# Nanobody substitutions against a cyanobacterial ferredoxin domain

The target is a (2Fe-2S) ferredoxin domain-containing protein from Oscillatoriales.

Target sequence: MTSDSEHQILICQNRTCRQQGSAQVLANGLANFKALSISDWTIRGTGCLGHCGSGPMILILPEEICCDRVQPEDISSLIQLVLLAKNKL

Starting nanobody (VHH), numbered sequentially along the chain: QVQLQESGGGSVQAGGSLRLSCVASGSVSSIEMTDWYRQAPGKQRELVAGILKSGVLMYGDFVKGRFTISRDNAKNTVYLQMDSLKPEDTAVYYCAAIARTEYGELEQYWGHGTQVTVSS

The two are predicted to dock like this:
């Protein structure tokens, strides 16, 4: 799918990250993405991103930006600030 | 309005360390995110590290644990500790912030940059 290769927010759903709340992070991210109607970004769950114990972990592509300890309440502002940084630069 | 001033750049041998500082002034309570970018000649600017008001940390993957961003709210200062420096880390490092205006909109502000040179 061509749309899922351009801009992605990958949210770790490995067991350790899920125990730290990453399932709710993904749910909140999907809801926020729907509300913002952003067409050239995707948000999805993924396997281990390599930062065991520092979850919930997020990877932002294509920039390869790693975010650790992202709580469910943080994802809305994170998405908005990342989008702003891309659009206003 | 937010003003940003970087310091701490310089020259160091590969494997060495530097600590960059970014002091914010003006409407500092309106800052939502402070980050460090770098740009080498002829290359695109790239995010090195960032810290959100909430405390969420962001790092470019190329950092691989070598750099640490931190914040001292009492001094309105964000730091970038850079360890295990490599020649490819040579660049101008810029502090940037996204802050909310009095009308609620987000605007981005930039410092002037500080040179980091890593020799082999």
């Amino acid at each position: 799918m061509t749309s899922d290769s351009e801009h992605q927010i990958l949210i770790c759903q490995n067991r350790t990250c899920r125990q730290q709340g990453s399932a709710q992070v993904l749910a909140n991210g999907l809801a926020n993405f729907k509300a913002l109607s952003i067409s050239d970004w995707t948000i999805r769950g993924t396997g281990c991103l390599g930062h065991c114990g520092s979850g919930p972990m997020i990877l932002i592509l294509p920039e390869e930006i790693c975010c650790d300890r992202v709580q469910p309440e943080d994802i809305s502002s994170l998405i908005q600030l990342v989008l702003l940084a891309k659009n206003k630069l | 309005q937010v003003q940003l001033q970087e310091s701490g750049g310089g020259s160091v041998q590969a494997g060495g360390s530097l600590r960059l500082s970014c002091v914010a002034s003006g409407s500092v309570s309106s800052i939502e995110m402070t980050d460090w970018y770098r740009q080498a000649p002829g290359k695109q600017r790239e995010l090195v590290a960032g810290i959100l008001k909430s405390g969420v940390l962001m790092y470019g993957d190329f950092v691989k644990g070598r750099f640490t961003i931190s914040r001292d709210n009492a001094k309105n200062t964000v730091y970038l500790q850079m360890d295990s420096l490599k020649p490819e880390d040579t660049a101008v490092y810029y502090c940037a912030a996204i802050a909310r205006t009095e009308y609620g909109e987000l605007e981005q502000y930039w410092g002037h940059g500080t040179q980091v040179t890593v020799s082999s």

All structures and changes in binding described here were predicted by computation, and none was measured.

1. The first variant, L52R/Y59F, was a far poorer predicted binder than the starting nanobody, which remained the template. Both positions lie in CDR2. L52 had rested against the target's L78 and L81, while Y59 formed a backbone hydrogen bond with the target's C66. The variant could not be placed reliably on the target, so its own contacts are unknown. Arginine would bring a charge to a pair of leucines, a plausible cost, whereas phenylalanine removes only a hydroxyl and could in principle keep the backbone bond. Because the substitutions came together, neither can be blamed alone.

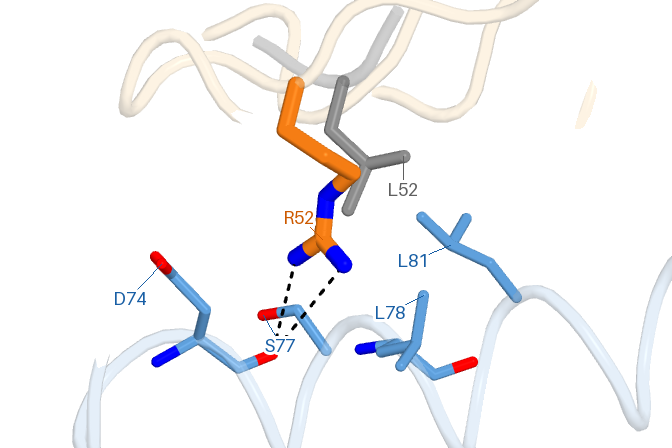
L52R beside the target's D74, S77, L78 and L81, with the old side chain in gray, the new one in orange and target residues in blue. Each close-up shows one of several predicted models, with close polar atoms joined by dashes; the description keeps to bonds found in a majority of the models.

2. L57Y ranked worse than the template and was not kept. The binder's L57, in CDR2, had only grazed the target's C66, C67 and D68, and with tyrosine there the modelled complex became uncertain. Such light contact does little to explain the loss. One possibility is that leucine helps this part of the nanobody hold its shape.

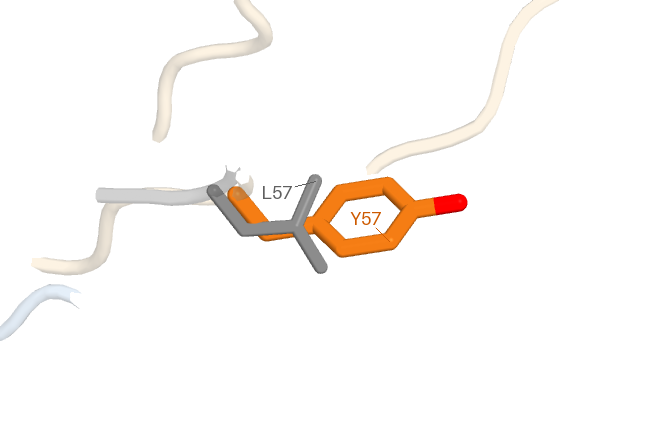
The L57Y substitution, with no target residue near enough to be drawn.

3. With L57I/M58F, predicted binding was much weaker, and the template stayed as it was. In CDR2, M58 had lain against I65 and C67 on a target strand, next door to the lightly engaged L57. No dependable binding arrangement emerged for the variant. Methionine can bend to follow a surface, so a rigid phenyl ring may have fitted poorly in its place. Isoleucine, which branches close to the backbone, could also have contributed.

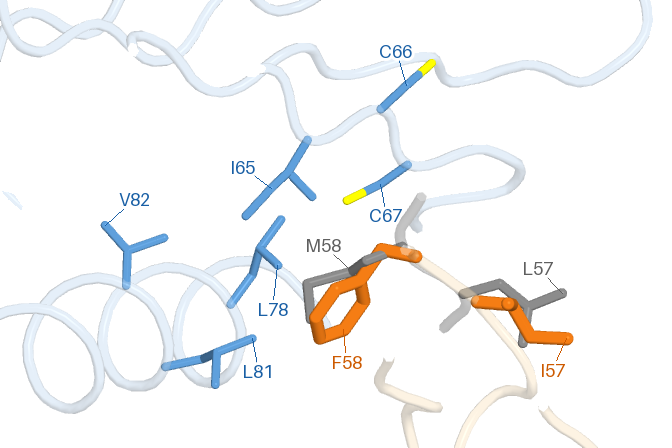
L57I/M58F with the target's I65, C66, C67, L78, L81 and V82.

4. L52S/M58W underperformed the template in silico by a wide margin and was dropped. These CDR2 positions had supplied nonpolar contacts to a target helix (L78 and L81) and a target strand (I65 and C67), respectively. Again the position of the nanobody was too uncertain for new contacts to be read. Serine is probably too small and polar to cover the leucines, and tryptophan may be too bulky for methionine's space. Both positions had now been changed only in paired variants, so the case for L52 and M58 was suggestive rather than settled.

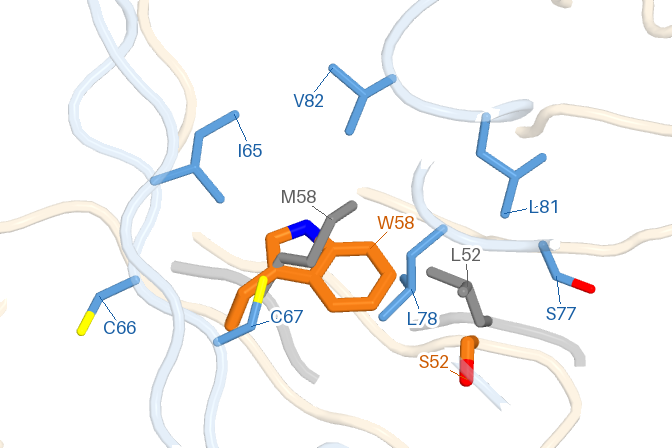
L52S/M58W with the target's I65, C66, C67, S77, L78, L81 and V82.

5. M33K gave a better predicted binder and became the template. Position 33, in CDR1, touched the target's L81 both as methionine and as lysine, so the contacts do not account for the gain. The result is nonetheless chemically reasonable. Lysine has a long, unbranched hydrocarbon stem that can lie against a leucine much as methionine does, while its charged tip can reach toward water. No salt bridge appeared for the new residue.

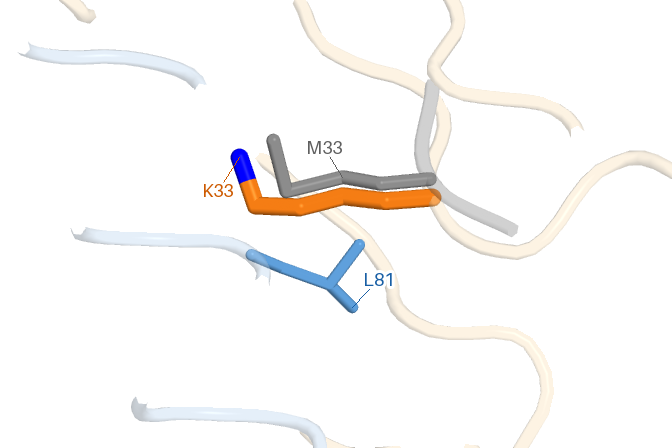
M33K next to the target's L81.

6. Q108F ranked better than the M33K template and was carried forward with it. In CDR3, glutamine had reached only the target's K88, whereas phenylalanine also covered L84 and A85 on the same helix. A broad nonpolar ring suits the surface made by a leucine, an alanine and the stem of a lysine, and this wider coverage probably explains the improvement. It came even though the binder's nearby L106 lost a contact with the target's L81.

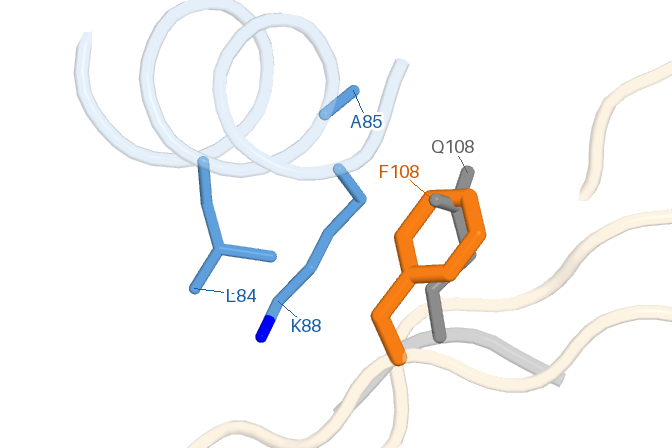
Q108F with the target's L84, A85 and K88.

7. Predicted binding was far weaker for K33I, so lysine stayed in the template. K33 had leaned on the target's L81, but the isoleucine variant yielded no trustworthy model of the complex. A hydrophobic residue might seem the natural partner for leucine, yet methionine and lysine both did better here. What they share is a long, flexible, unbranched chain, which suggests that shape and reach mattered more at this CDR1 position than hydrophobicity alone.

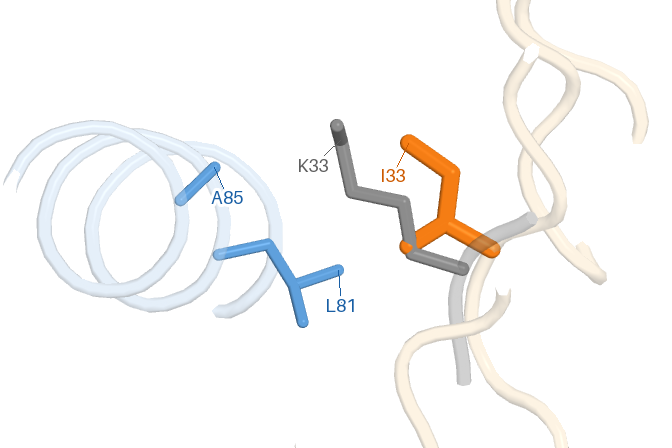
K33I with the target's L81 and A85.

8. I98F was a poorer predicted binder than the template and was set aside. I98, in CDR3, had fitted against the target's L81, L84 and A85. Phenylalanine kept the leucines but lost A85, and the binder's F108 also lost its contacts with L84 and A85. The larger ring seems to have crowded a patch that the two CDR3 residues had shared. A substitution can therefore cost contacts at positions other than its own.

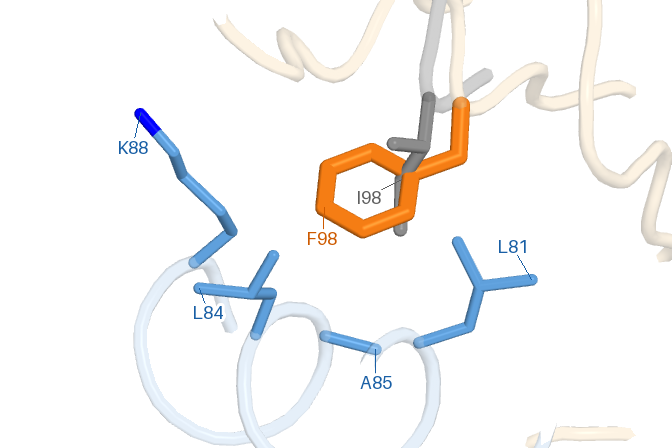
I98F with the target's L81, L84, A85 and K88.

9. S54G ranked about level with the template, which was retained. This CDR2 serine had made only glancing contact with the target's D74, and glycine made no consistent contact at all. Removing the side chain had little effect, implying that the serine contributed little and that the extra flexibility of glycine was tolerated.

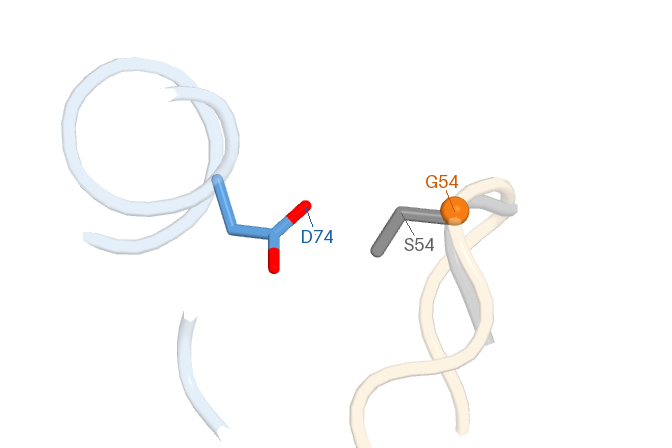
S54G near the target's D74.

10. L57N underperformed in silico and was not adopted. Like leucine, asparagine at this CDR2 position only brushed the target's C66, C67 and D68. Elsewhere, the binder's S54 gained a hydrogen bond to the target's D74, and its V56 gained contact with the target's V70. These additions do not explain a poorer result, and they show that extra contacts need not mean a better design. With both tyrosine and asparagine falling short, leucine may have been serving a structural role within the nanobody.

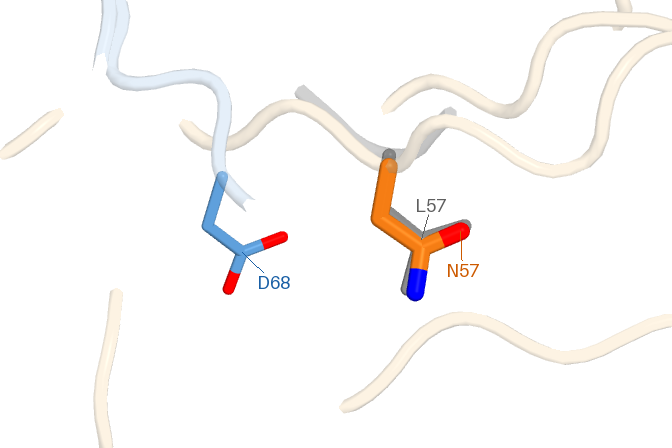
L57N beside the target's D68.

11. V56Y ranked far worse, leaving the template unchanged. V56, in CDR2, had sat against the target's D74. Tyrosine found no lasting partner, and the nanobody shifted on the target. The binder's L52 came away from the target's L78 and L81, and its M58 came away from I65. The likely reading is that the large ring could not be accommodated where valine had been, and that the resulting movement broke nonpolar contacts along CDR2.

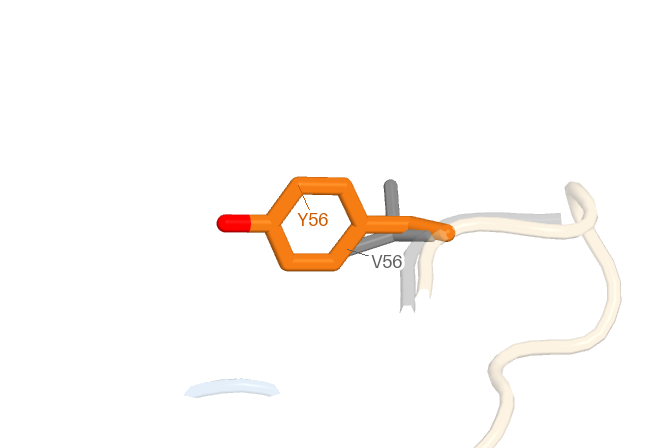
V56Y, with the old binder laid onto the new pose and no target residue close enough to be drawn.

12. S54T/V56N outperformed the template in silico and replaced it, joining M33K and Q108F. Threonine at 54 remained at the fringe of the target's D74, as serine had been. Asparagine at 56 traded valine's contact with D74 for hydrogen bonds to the backbone of D68 and R69 in a target loop. The binder's L57 now hydrogen-bonded to D68 as well, including a link between the two backbones, and L106 regained contact with the target's L81. A small amide is well suited to exposed backbone groups, which valine's side chain cannot bond with. The contacts point toward N56, although this variant did not separate its effect from that of T54.

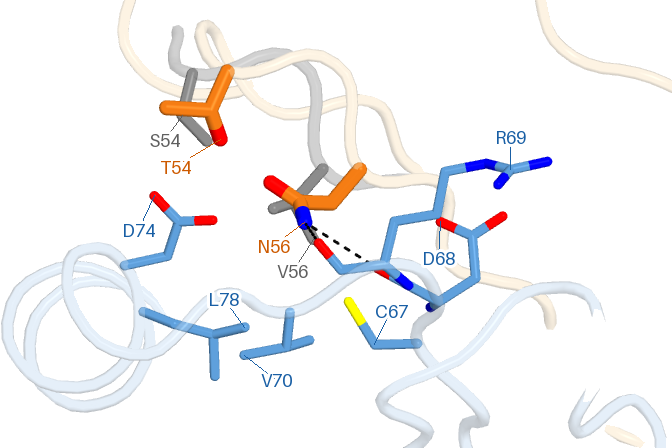
S54T/V56N with the target's C67, D68, R69, V70, D74 and L78.

13. F108L made predicted binding weaker, and phenylalanine was kept. In the current template, F108 in CDR3 touched the target's A85 and K88, while leucine touched only K88, as the original glutamine had. Being nonpolar was apparently not enough. The position seems to need the length and flat face of a ring to span both residues on the helix.

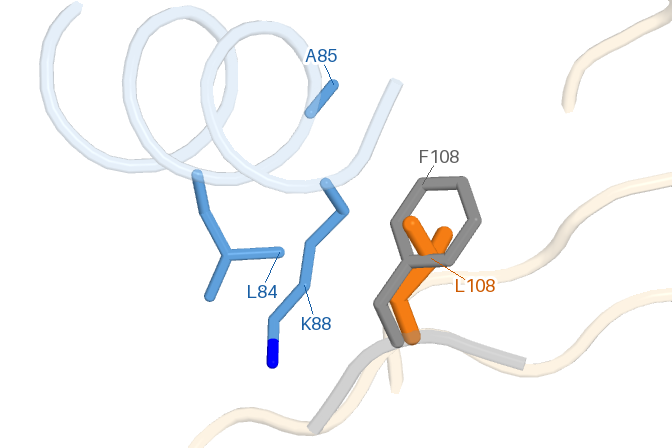
F108L with the target's L84, A85 and K88.

14. N56V/F108Q, which restored two starting residues, was a much poorer predicted binder and was discarded. In CDR2, valine lay against the target's V70 and D74 but could not replace asparagine's hydrogen bonds to the D68 and R69 backbone. A hydrogen bond from the binder's L57 to D68 also disappeared. In CDR3, glutamine kept the target's K88 but gave up A85, and L106 lost the target's Q80. The result fitted useful roles for both N56 and F108 without showing how the loss divided between them. T54, still present, was not enough to offset it.

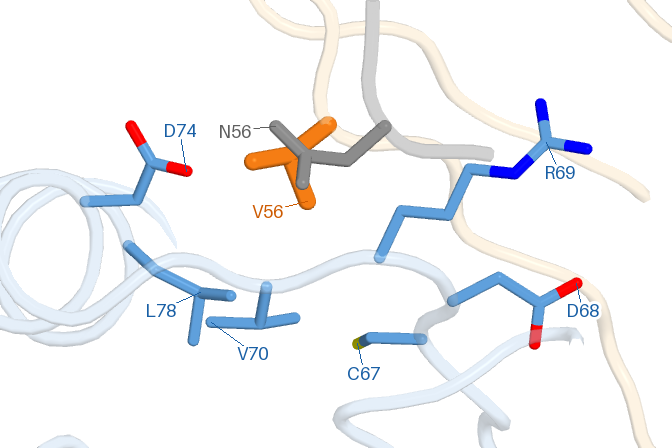
The N56V substitution with the target's C67, D68, R69, V70, D74 and L78.

15. Predicted binding was stronger with Y59W, which was added to the template. Tyrosine at this CDR2 position had contributed a backbone hydrogen bond with the target's C66. Tryptophan preserved that bond and also laid its side chain against the target's H51, M57, C66 and D68. The larger indole ring probably covered surface that tyrosine had left unused. There were adjustments nearby: the binder's N56 exchanged its hydrogen bond to the R69 backbone for a packing contact with that residue, and L52 lost touch with the target's L78. The new ring contacts evidently outweighed any cost.

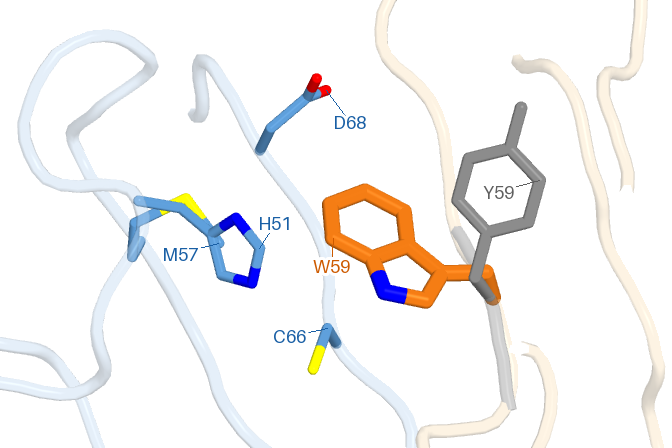
Y59W with the target's H51, M57, C66 and D68.

16. L106P/F108E ranked far below the template and was rejected. In CDR3, L106 had spanned the target's Q80, L81 and L84, whereas proline reached only L84. Glutamate at 108 touched K88 but lost A85, and it formed no salt bridge despite the neighbouring positive charge. The framework residue R45 also parted from the target's L89. Both substitutions reduced coverage of the helix, and proline may additionally have constrained the loop, but their individual costs are unknown.

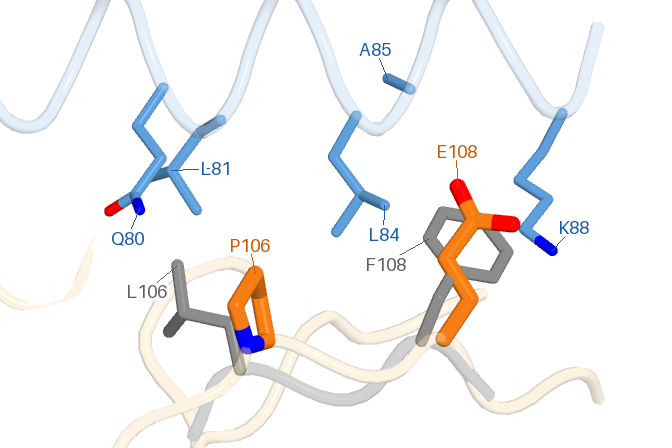
L106P/F108E with the target's Q80, L81, L84, A85 and K88.

17. E32K/K33Y strongly underperformed in silico, and the template stood. Both CDR1 residues had touched the target's L81. Tyrosine at 33 still did, but lysine at 32 had no stable contact. Farther away, the binder's L106 lost the target's Q80 and L81, and the framework residue D61 lost its packing against the target's E64. A rigid ring at 33 would go against the apparent preference for a flexible chain there, though the charge reversal at 32 could equally have unsettled the interface.

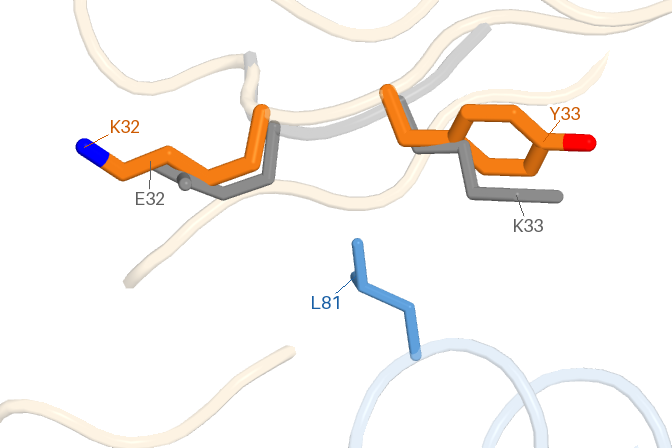
E32K/K33Y beside the target's L81.

The best design overall was the template established by variant 15, carrying M33K/S54T/V56N/Y59W/Q108F. It was a far better predicted binder than the starting nanobody, and its interface was modelled with confidence.

Final sequence: QVQLQESGGGSVQAGGSLRLSCVASGSVSSIEKTDWYRQAPGKQRELVAGILKTGNLMWGDFVKGRFTISRDNAKNTVYLQMDSLKPEDTAVYYCAAIARTEYGELEFYWGHGTQVTVSS

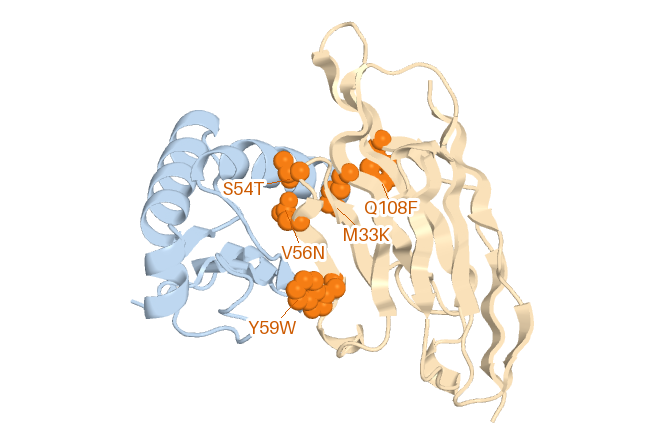
The whole final complex, with the target in pale blue, the binder in pale orange and the side chains that differ from the start as orange spheres.

The predictions favor a binder that engages two regions of this target. The first is the strand and loop from E64 to R69, where backbone hydrogen bonds join the binder's D61 to E64, W59 to C66 and L57 to D68. The favored side chains here are a large aromatic at 59, reaching the target's H51 and M57, and leucine at 57. Flexible methionine at 58 covers the target's I65 and C67, and a small amide at 56 bonds to the D68 backbone, although neither was tested against its alternatives in isolation. Position 54 appears to tolerate several small residues.

The second region is the largely nonpolar helical surface from Q80 to K88. There the predictions favor a long, flexible lysine at 33 alongside E32, both against the target's L81. They also favor aliphatic residues at 98 and 106 over L81 and L84, and a phenyl ring at 108 across A85 and K88. The framework adds support, with L47 on the target's I65 and Y37, R45 and W110 around its L89.

The single substitutions argue against rings at 56, 57 and 98, asparagine at 57, isoleucine at 33, and leucine or glutamine at 108. With less certainty, the paired ones argue against charged or small polar residues at 52, aromatics at 58, proline at 106, glutamate at 108, and lysine at 32 together with tyrosine at 33. Added bulk was favored where it reached more target surface, as at 59 and 108, and disfavored where it displaced neighbouring contacts.